Shaping a minibinder against ribosomal protein uL18

The target is bacterial uL18, a protein of the large ribosomal subunit. The binding site is mostly helical, with an adjoining strand and loop, and mixes hydrophobic side chains with charged ones.

Target sequence: MKKQSKLQRKRRVRAKVSGTSTRPRLSVFRSSKFIYAQIIDDTKSKTLVSFSSRNLPAKVAKIAKTEVAGLVGEELAKRAKRKKITKVVFDRGSYKYHGRIEALAEGARKGGLKF

Starting binder, 94 residues: SNPFSSEAFKNPKVQKEVYERLDAMTEFAEKNGTENEKKIIKEIIDKLKEALKKGDKKERKKLKEELEKLKDGFSPEIKFMAKVLIVLIKKLLQ

The predicted pose of the binder on its target:
Amino acid sequence: MKKQSKLQRKRRVRAKVSGTSTRPRLSVFRSSKFIYAQIIDDTKSKTLVSFSSRNLPAKVAKIAKTEVAGLVGEELAKRAKRKKITKVVFDRGSYKYHGRIEALAEGARKGGLKF
Amino acid sequence: SNPFSSEAFKNPKVQKEVYERLDAMTEFAEKNGTENEKKIIKEIIDKLKEALKKGDKKERKKLKEELEKLKDGFSPEIKFMAKVLIVLIKKLLQ
């Protein structure tokens, strides 16, 4: 049954996505209320860029969650571009690639990130 | 699917939801915007409410285009909210 013990099973552990200074990691976090993304240089344990939907009124964000996720991704990418970051490794974590996660990723691509 | 399409907007419950969201955006701008931004956002939203009451799609499209041009001069928080408002207007035009 999947998800047994961690290193005891050694190979059931999901491969970790890691970023570098030249190709940092685009990491996403999703809650019921907002979506948050950051671009991380894992060699320095440093967040280079971040953006979220946290400040929007709940009523505004509620029905357009997918669209808002796309806008978050696009804005993150534009901010990354200002810091001359264009190539990233996308880290969806344990989330499936659809819904808000997919919308954020597509928004980030629209905003100029390559992955 | 589009819960705020032109067809969906014929439903009074959808109308109420749209107006509540517009009011929330006005309040957000009042809390977070410069004096100029507050004035601009309130004016656009008031005109949008009138256009919605009249079924005036031409005016709604004009307001969307105006907001598209103006948003680049807004502070970051108001600019992001303006982008969400543009999404809502697009949905209402479908």

All structures and binding outcomes here are computed predictions, not measurements. Each mutant is compared with the parent sequence, the best design so far. Substituted residues belong to the binder, and the residues they touch belong to the target.

The first mutant changes serine 5 to glycine, arginine 21 to isoleucine and lysine 91 to arginine. Ser5 has no stable contact, Arg21 hydrogen-bonds to the Lys59 backbone and touches Ile63, and Lys91 pairs with Glu67. For this binder, the combination is predicted to help binding, and it is carried forward. Ile21 stays against Ile63, while Arg91 keeps the salt bridge, touches Ala64 and hydrogen-bonds to the Ile63 backbone. No single substitution can be credited.

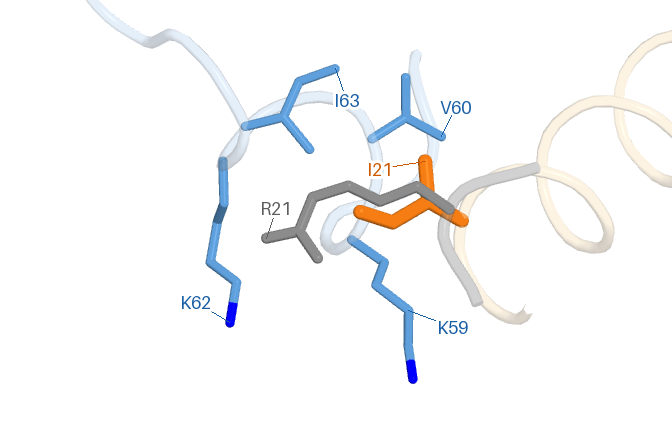
Arginine 21 to isoleucine, with the old side chain gray, the new one orange, and target Lys59, Val60, Lys62 and Ile63 blue. These views use one predicted model apiece and draw its polar contacts as dashes; the text goes by what most predictions agree on, which may be fewer bonds.

Methionine 81 to asparagine replaces a side chain resting on Leu56. Think of it as a downgrade to predicted binding. Asn81 only grazes Leu56 and Pro57, probably being too short and polar to cover them.

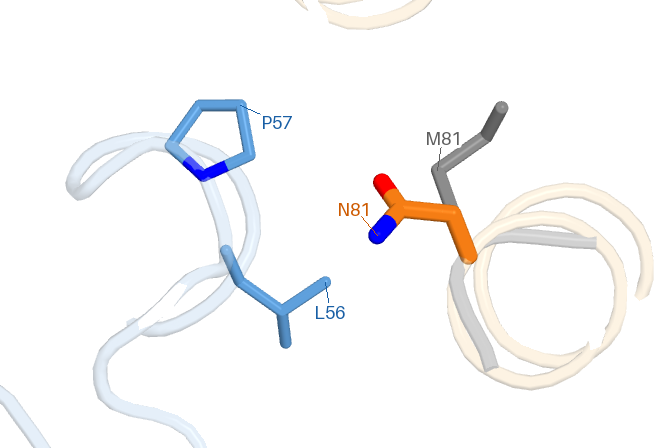
Methionine 81 to asparagine, beside target Leu56 and Pro57.

Valine 84 to leucine enlarges a residue of the binder's fifth helix that meets Val60, Ile63 and Val68. The modelled effect on binding is negative. Leu84 keeps Val68 but trades the others for Leu56 and Leu71, suggesting that valine fits this space better.

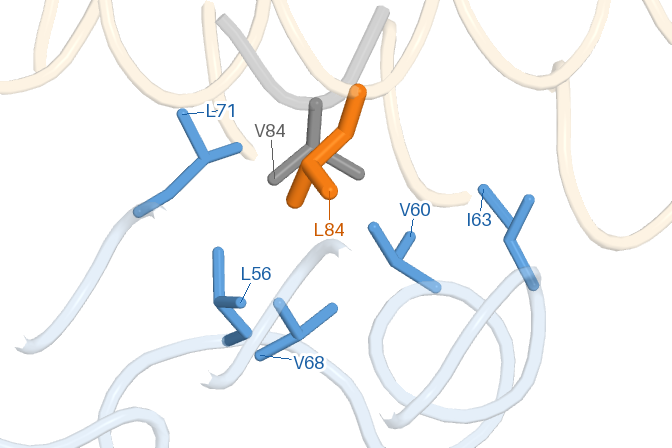
Valine 84 to leucine, among target Leu56, Val60, Ile63, Val68 and Leu71.

Phenylalanine 80 to aspartate replaces a ring lying against Phe51, Leu56, Leu71 and Val72. The mutant's predicted affinity is far lower than that of the parent sequence. It cannot be placed reliably on the target, plausibly because burying a charge among hydrophobic residues is costly.

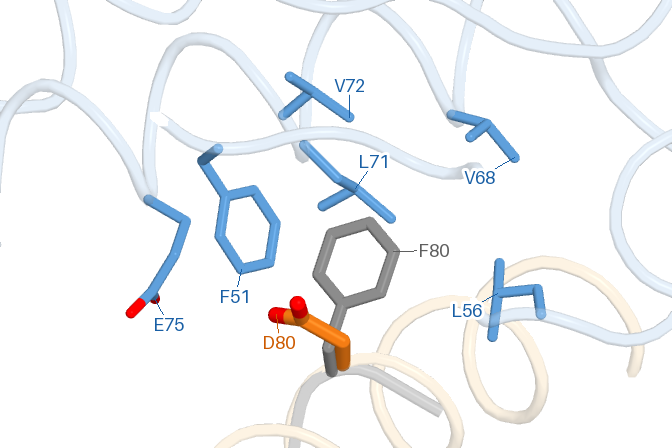
Phenylalanine 80 to aspartate, overlaid on the earlier pose near target Phe51, Leu56, Leu71 and Val72.

Arginine 91 to leucine alters the residue touching Ile63, Ala64 and Glu67. For this binder, the substitution is computed to be about binding-neutral, and it is not kept. Leu91 merely brushes Ile63, so arginine's polar bonds may add little, as is common where water competes for them.

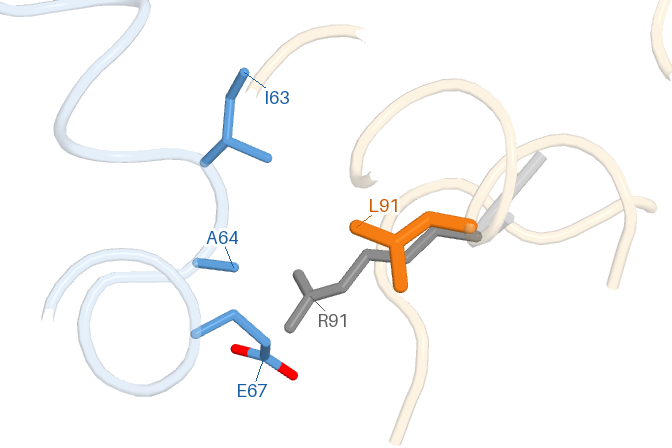
Arginine 91 to leucine, beside target Ile63, Ala64 and Glu67.

Glutamate 77 to tyrosine changes a residue that just reaches Asn55. Think of this as a predicted downgrade. Tyr77 lies against Asn55 and hydrogen-bonds to it, but the binder's Lys83 loses its salt bridge to Glu75. The contacts do not clearly explain the decline.

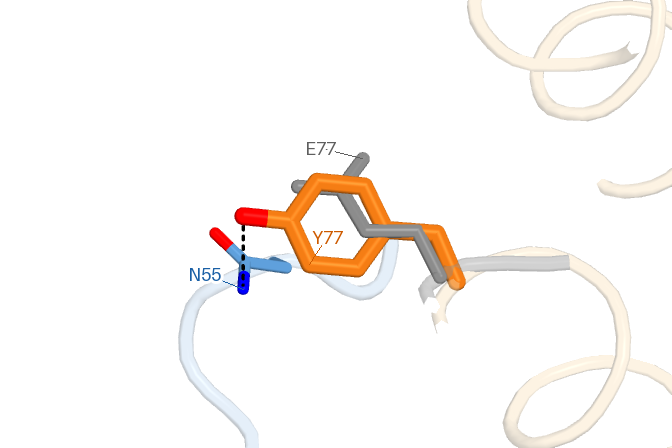
Glutamate 77 to tyrosine, beside target Asn55.

Phenylalanine 80 to methionine returns to the ring facing Phe51, Leu56, Leu71 and Val72. The predicted effect on binding is positive, and this mutant becomes the parent sequence. Met80 touches Ser53, Leu56 and Leu71, while the binder's Ala24 gains Lys59 and its Phe28 gains Asn55 and Leu56. Some other contacts lapse, but a flexible hydrophobic chain may let the binder's second helix settle closer.

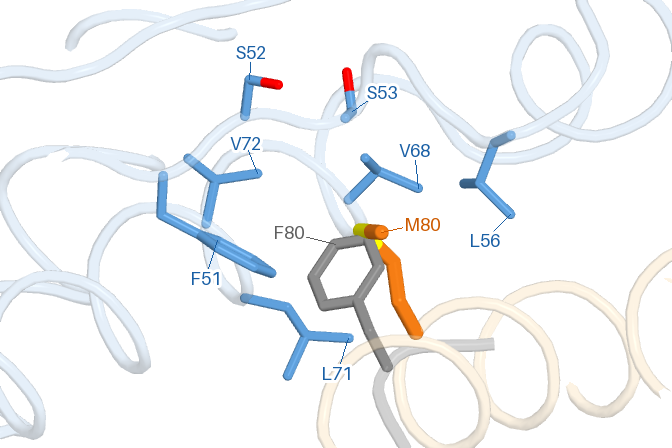
Phenylalanine 80 to methionine, among target Phe51, Ser53, Leu56, Leu71 and Val72.

The next mutant combines serine 6 to proline, glutamate 77 to isoleucine and lysine 83 to leucine. Ser6 has no lasting contact, Glu77 now hydrogen-bonds to Asn55, and Lys83 touches Glu67 and Leu71. Modelled affinity seems about the same, and the parent sequence stands. Ile77 scarcely reaches Asn55 and Leu83 retains only Leu71, so the lost contacts may be minor or offset.

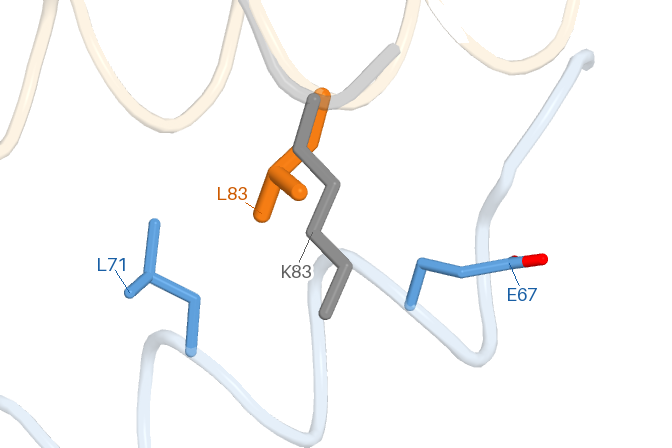
Lysine 83 to leucine, beside target Glu67 and Leu71.

Glutamate 77 to leucine comes with isoleucine 78 to valine and valine 87 to isoleucine. Glu77 bonds to Asn55, Ile78 has no regular partner, and Val87 meets Ala64 and Glu67. For this binder, the set is predicted to be roughly binding-neutral and is not adopted. Leu77 lies against Phe51 and Asn55, perhaps compensating for the hydrogen bond, while Ile87 keeps valine's partners.

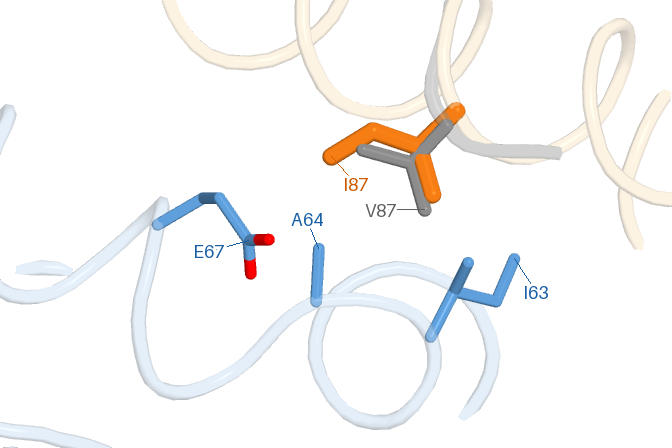
Valine 87 to isoleucine, beside target Ile63, Ala64 and Glu67.

Phenylalanine 74 to lysine alters a loop residue without persistent target contact. Think of it as a downgrade to computed binding. Lys74 finds no partner either, yet the binder's Met81 leaves Leu56 and its Arg91 stops packing against Ile63. The ring may support the binder's own fold.

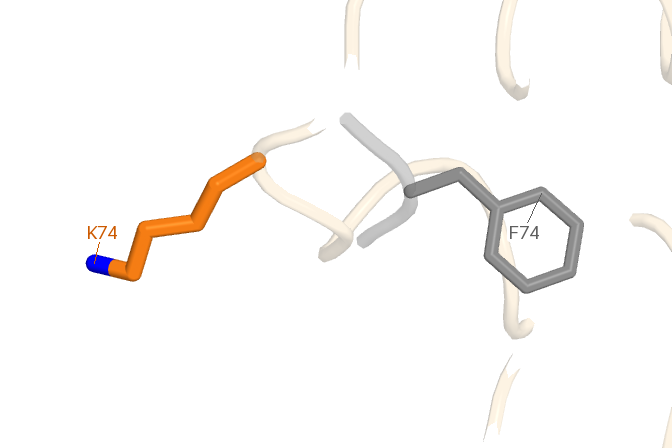
Phenylalanine 74 to lysine, with the old binder overlaid on the new pose and no target residue near enough to draw.

Phenylalanine 28 to methionine, methionine 80 to tryptophan and methionine 81 to phenylalanine are made together. All the original residues touch Leu56, with Phe28 also on Asn55 and Pro57, and Met80 on Ser53 and Leu71. The predicted effect is strongly negative. Met28 loses Asn55, Phe81 gains it, and Trp80 hydrogen-bonds to it while reaching Phe51 and Val72. Adjacent large rings may crowd the site, though the substitutions cannot be judged separately.

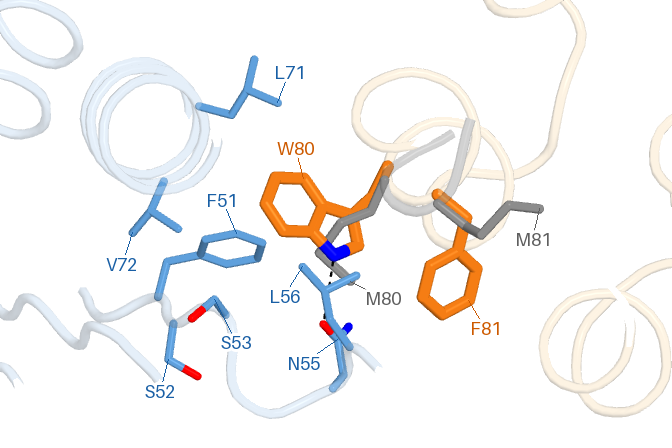
Methionine 80 to tryptophan and methionine 81 to phenylalanine near target Phe51, Asn55, Leu56 and Leu71, with the old binder overlaid on the new pose.

Valine 87 to leucine changes the residue against Ala64 and Glu67. Computed affinity is lower than for the parent sequence. Leu87 loses Ala64, and the binder's Arg91 no longer rests against Ile63. Since isoleucine is tolerated in a combined mutant, branching close to the backbone may matter here.

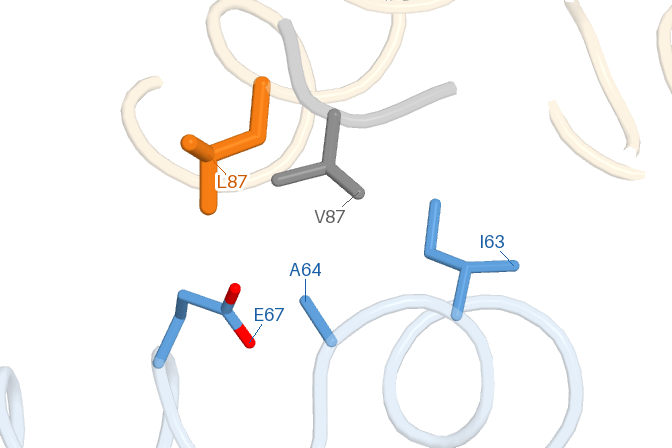
Valine 87 to leucine, beside target Ile63, Ala64 and Glu67.

Glutamate 17 to proline accompanies methionine 81 to glutamine and arginine 91 to glutamate. Glu17 forms a salt bridge with Lys62, Met81 covers Leu56, and Arg91 bonds to the Ile63 backbone. For this binder, the set is predicted to hinder binding severely. No dependable complex emerges. A proline within a helix, a polar group facing Leu56 and a negative charge near Glu67 could each contribute.

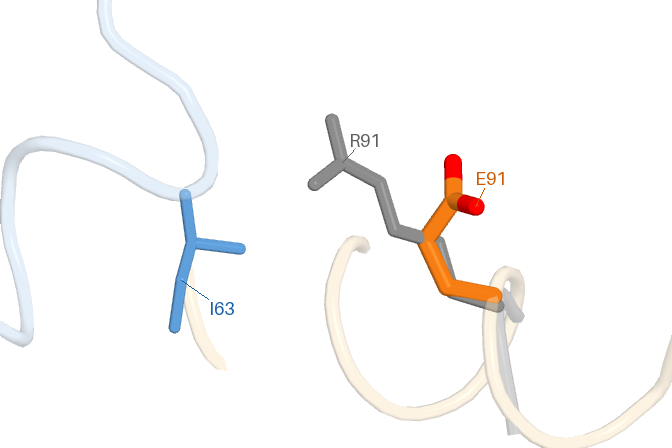
Arginine 91 to glutamate, overlaid on the earlier pose beside target Ile63.

Lysine 83 to histidine replaces a chain lying along Glu67 and Leu71. Think of it as an upgrade to predicted binding, and one that enters the parent sequence. His83 touches only Leu71. A compact, largely uncharged ring may suit a surface near the target's Lys78, although the contacts alone do not explain the gain.

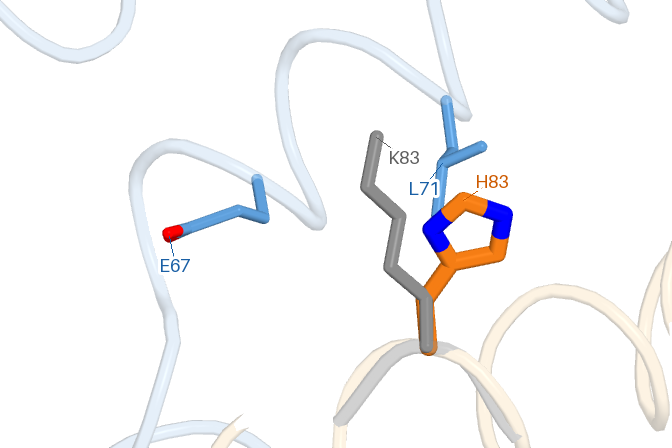
Lysine 83 to histidine, beside target Glu67 and Leu71.

Leucine 88 to glutamate changes a residue seated against Ile63. The modelled effect is strongly negative. The binder adopts another pose, with Glu88 skimming Tyr36, Ser52, Arg54 and Asn55. A carboxylate is probably poorly tolerated against hydrophobic Ile63.

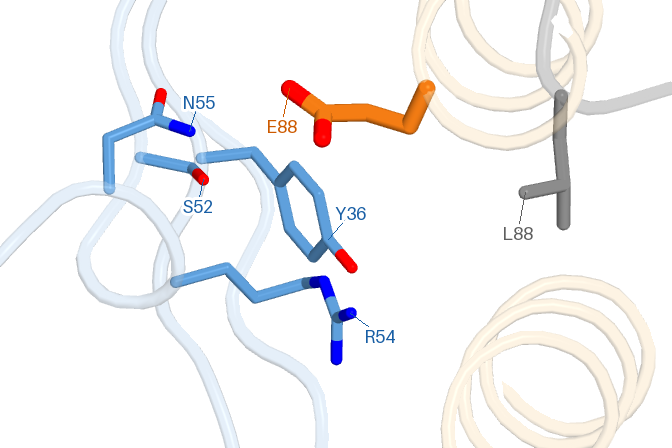
Leucine 88 to glutamate near target Tyr36, Ser52, Arg54 and Asn55, with the old binder overlaid on the new pose.

Methionine 80 to phenylalanine restores the starting residue where Met80 now meets Ser53, Leu56, Val68 and Leu71. Predicted affinity is far lower than for the parent sequence. Phe80 gains Phe51 and Val72 but loses Val68. As in the opposite exchange, an adaptable shape seems to matter more than a wide reach.

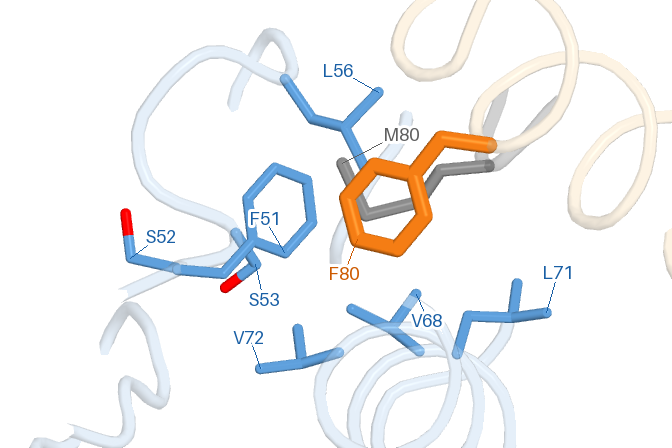
Methionine 80 to phenylalanine, among target Phe51, Leu56, Val68, Leu71 and Val72.

Isoleucine 21 to valine joins alanine 24 to leucine and glutamate 77 to threonine. The original residues contact Ile63, Lys59 and Asn55, respectively. For this binder, the combination is expected to hinder binding. Val21 and Leu24 keep those partners, while Thr77 loses the hydrogen bond. Other mutants lose that bond without evident cost, so altered packing may be involved.

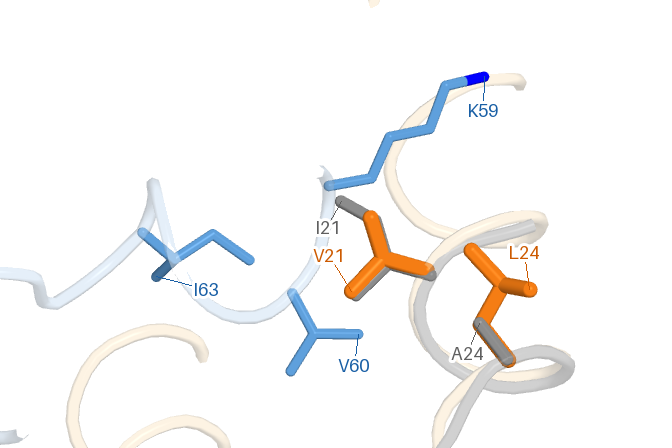
Isoleucine 21 to valine and alanine 24 to leucine, beside target Lys59, Val60 and Ile63.

The best design overall carries Gly5, Ile21, Met80, His83 and Arg91. It is predicted to bind far better than the starting binder, with a confidently modelled interface.

Final sequence: SNPFGSEAFKNPKVQKEVYEILDAMTEFAEKNGTENEKKIIKEIIDKLKEALKKGDKKERKKLKEELEKLKDGFSPEIKMMAHVLIVLIKRLLQ

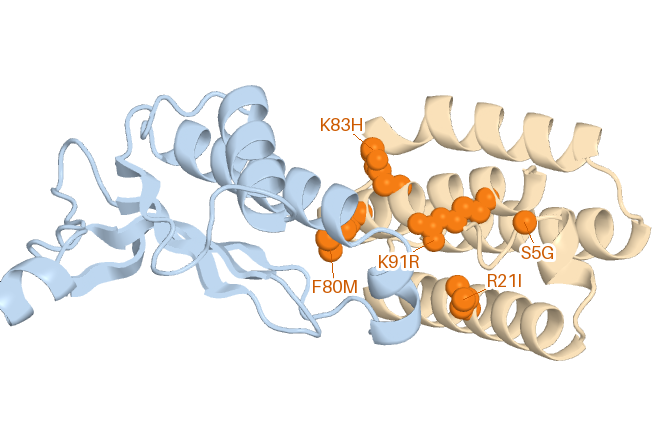
The final complex, with the target pale blue, the binder pale orange and side chains that differ from the start as orange spheres.

The predictions favor a closely fitted hydrophobic face on the binder's fifth helix: flexible Met80 between the target's Leu56 and Leu71, Met81 on Leu56, small branched Val84 and Val87 near Val60, Ile63 and Ala64, and Leu88 on Ile63. Histidine is preferred to lysine at binder position 83. From the second helix, nonpolar Ile21, Ala24, Met25 and Phe28 cover the target between Asn55 and Ile63, though none is tested alone.

Binder positions 77 and 91 tolerate some aliphatic replacements. The predictions disfavor charge at 80 or 88, polar amides at 81, aromatic rings at 77 or 80, leucine at 84 or 87, and lysine in place of the binder's Phe74, even though that residue lies outside the interface.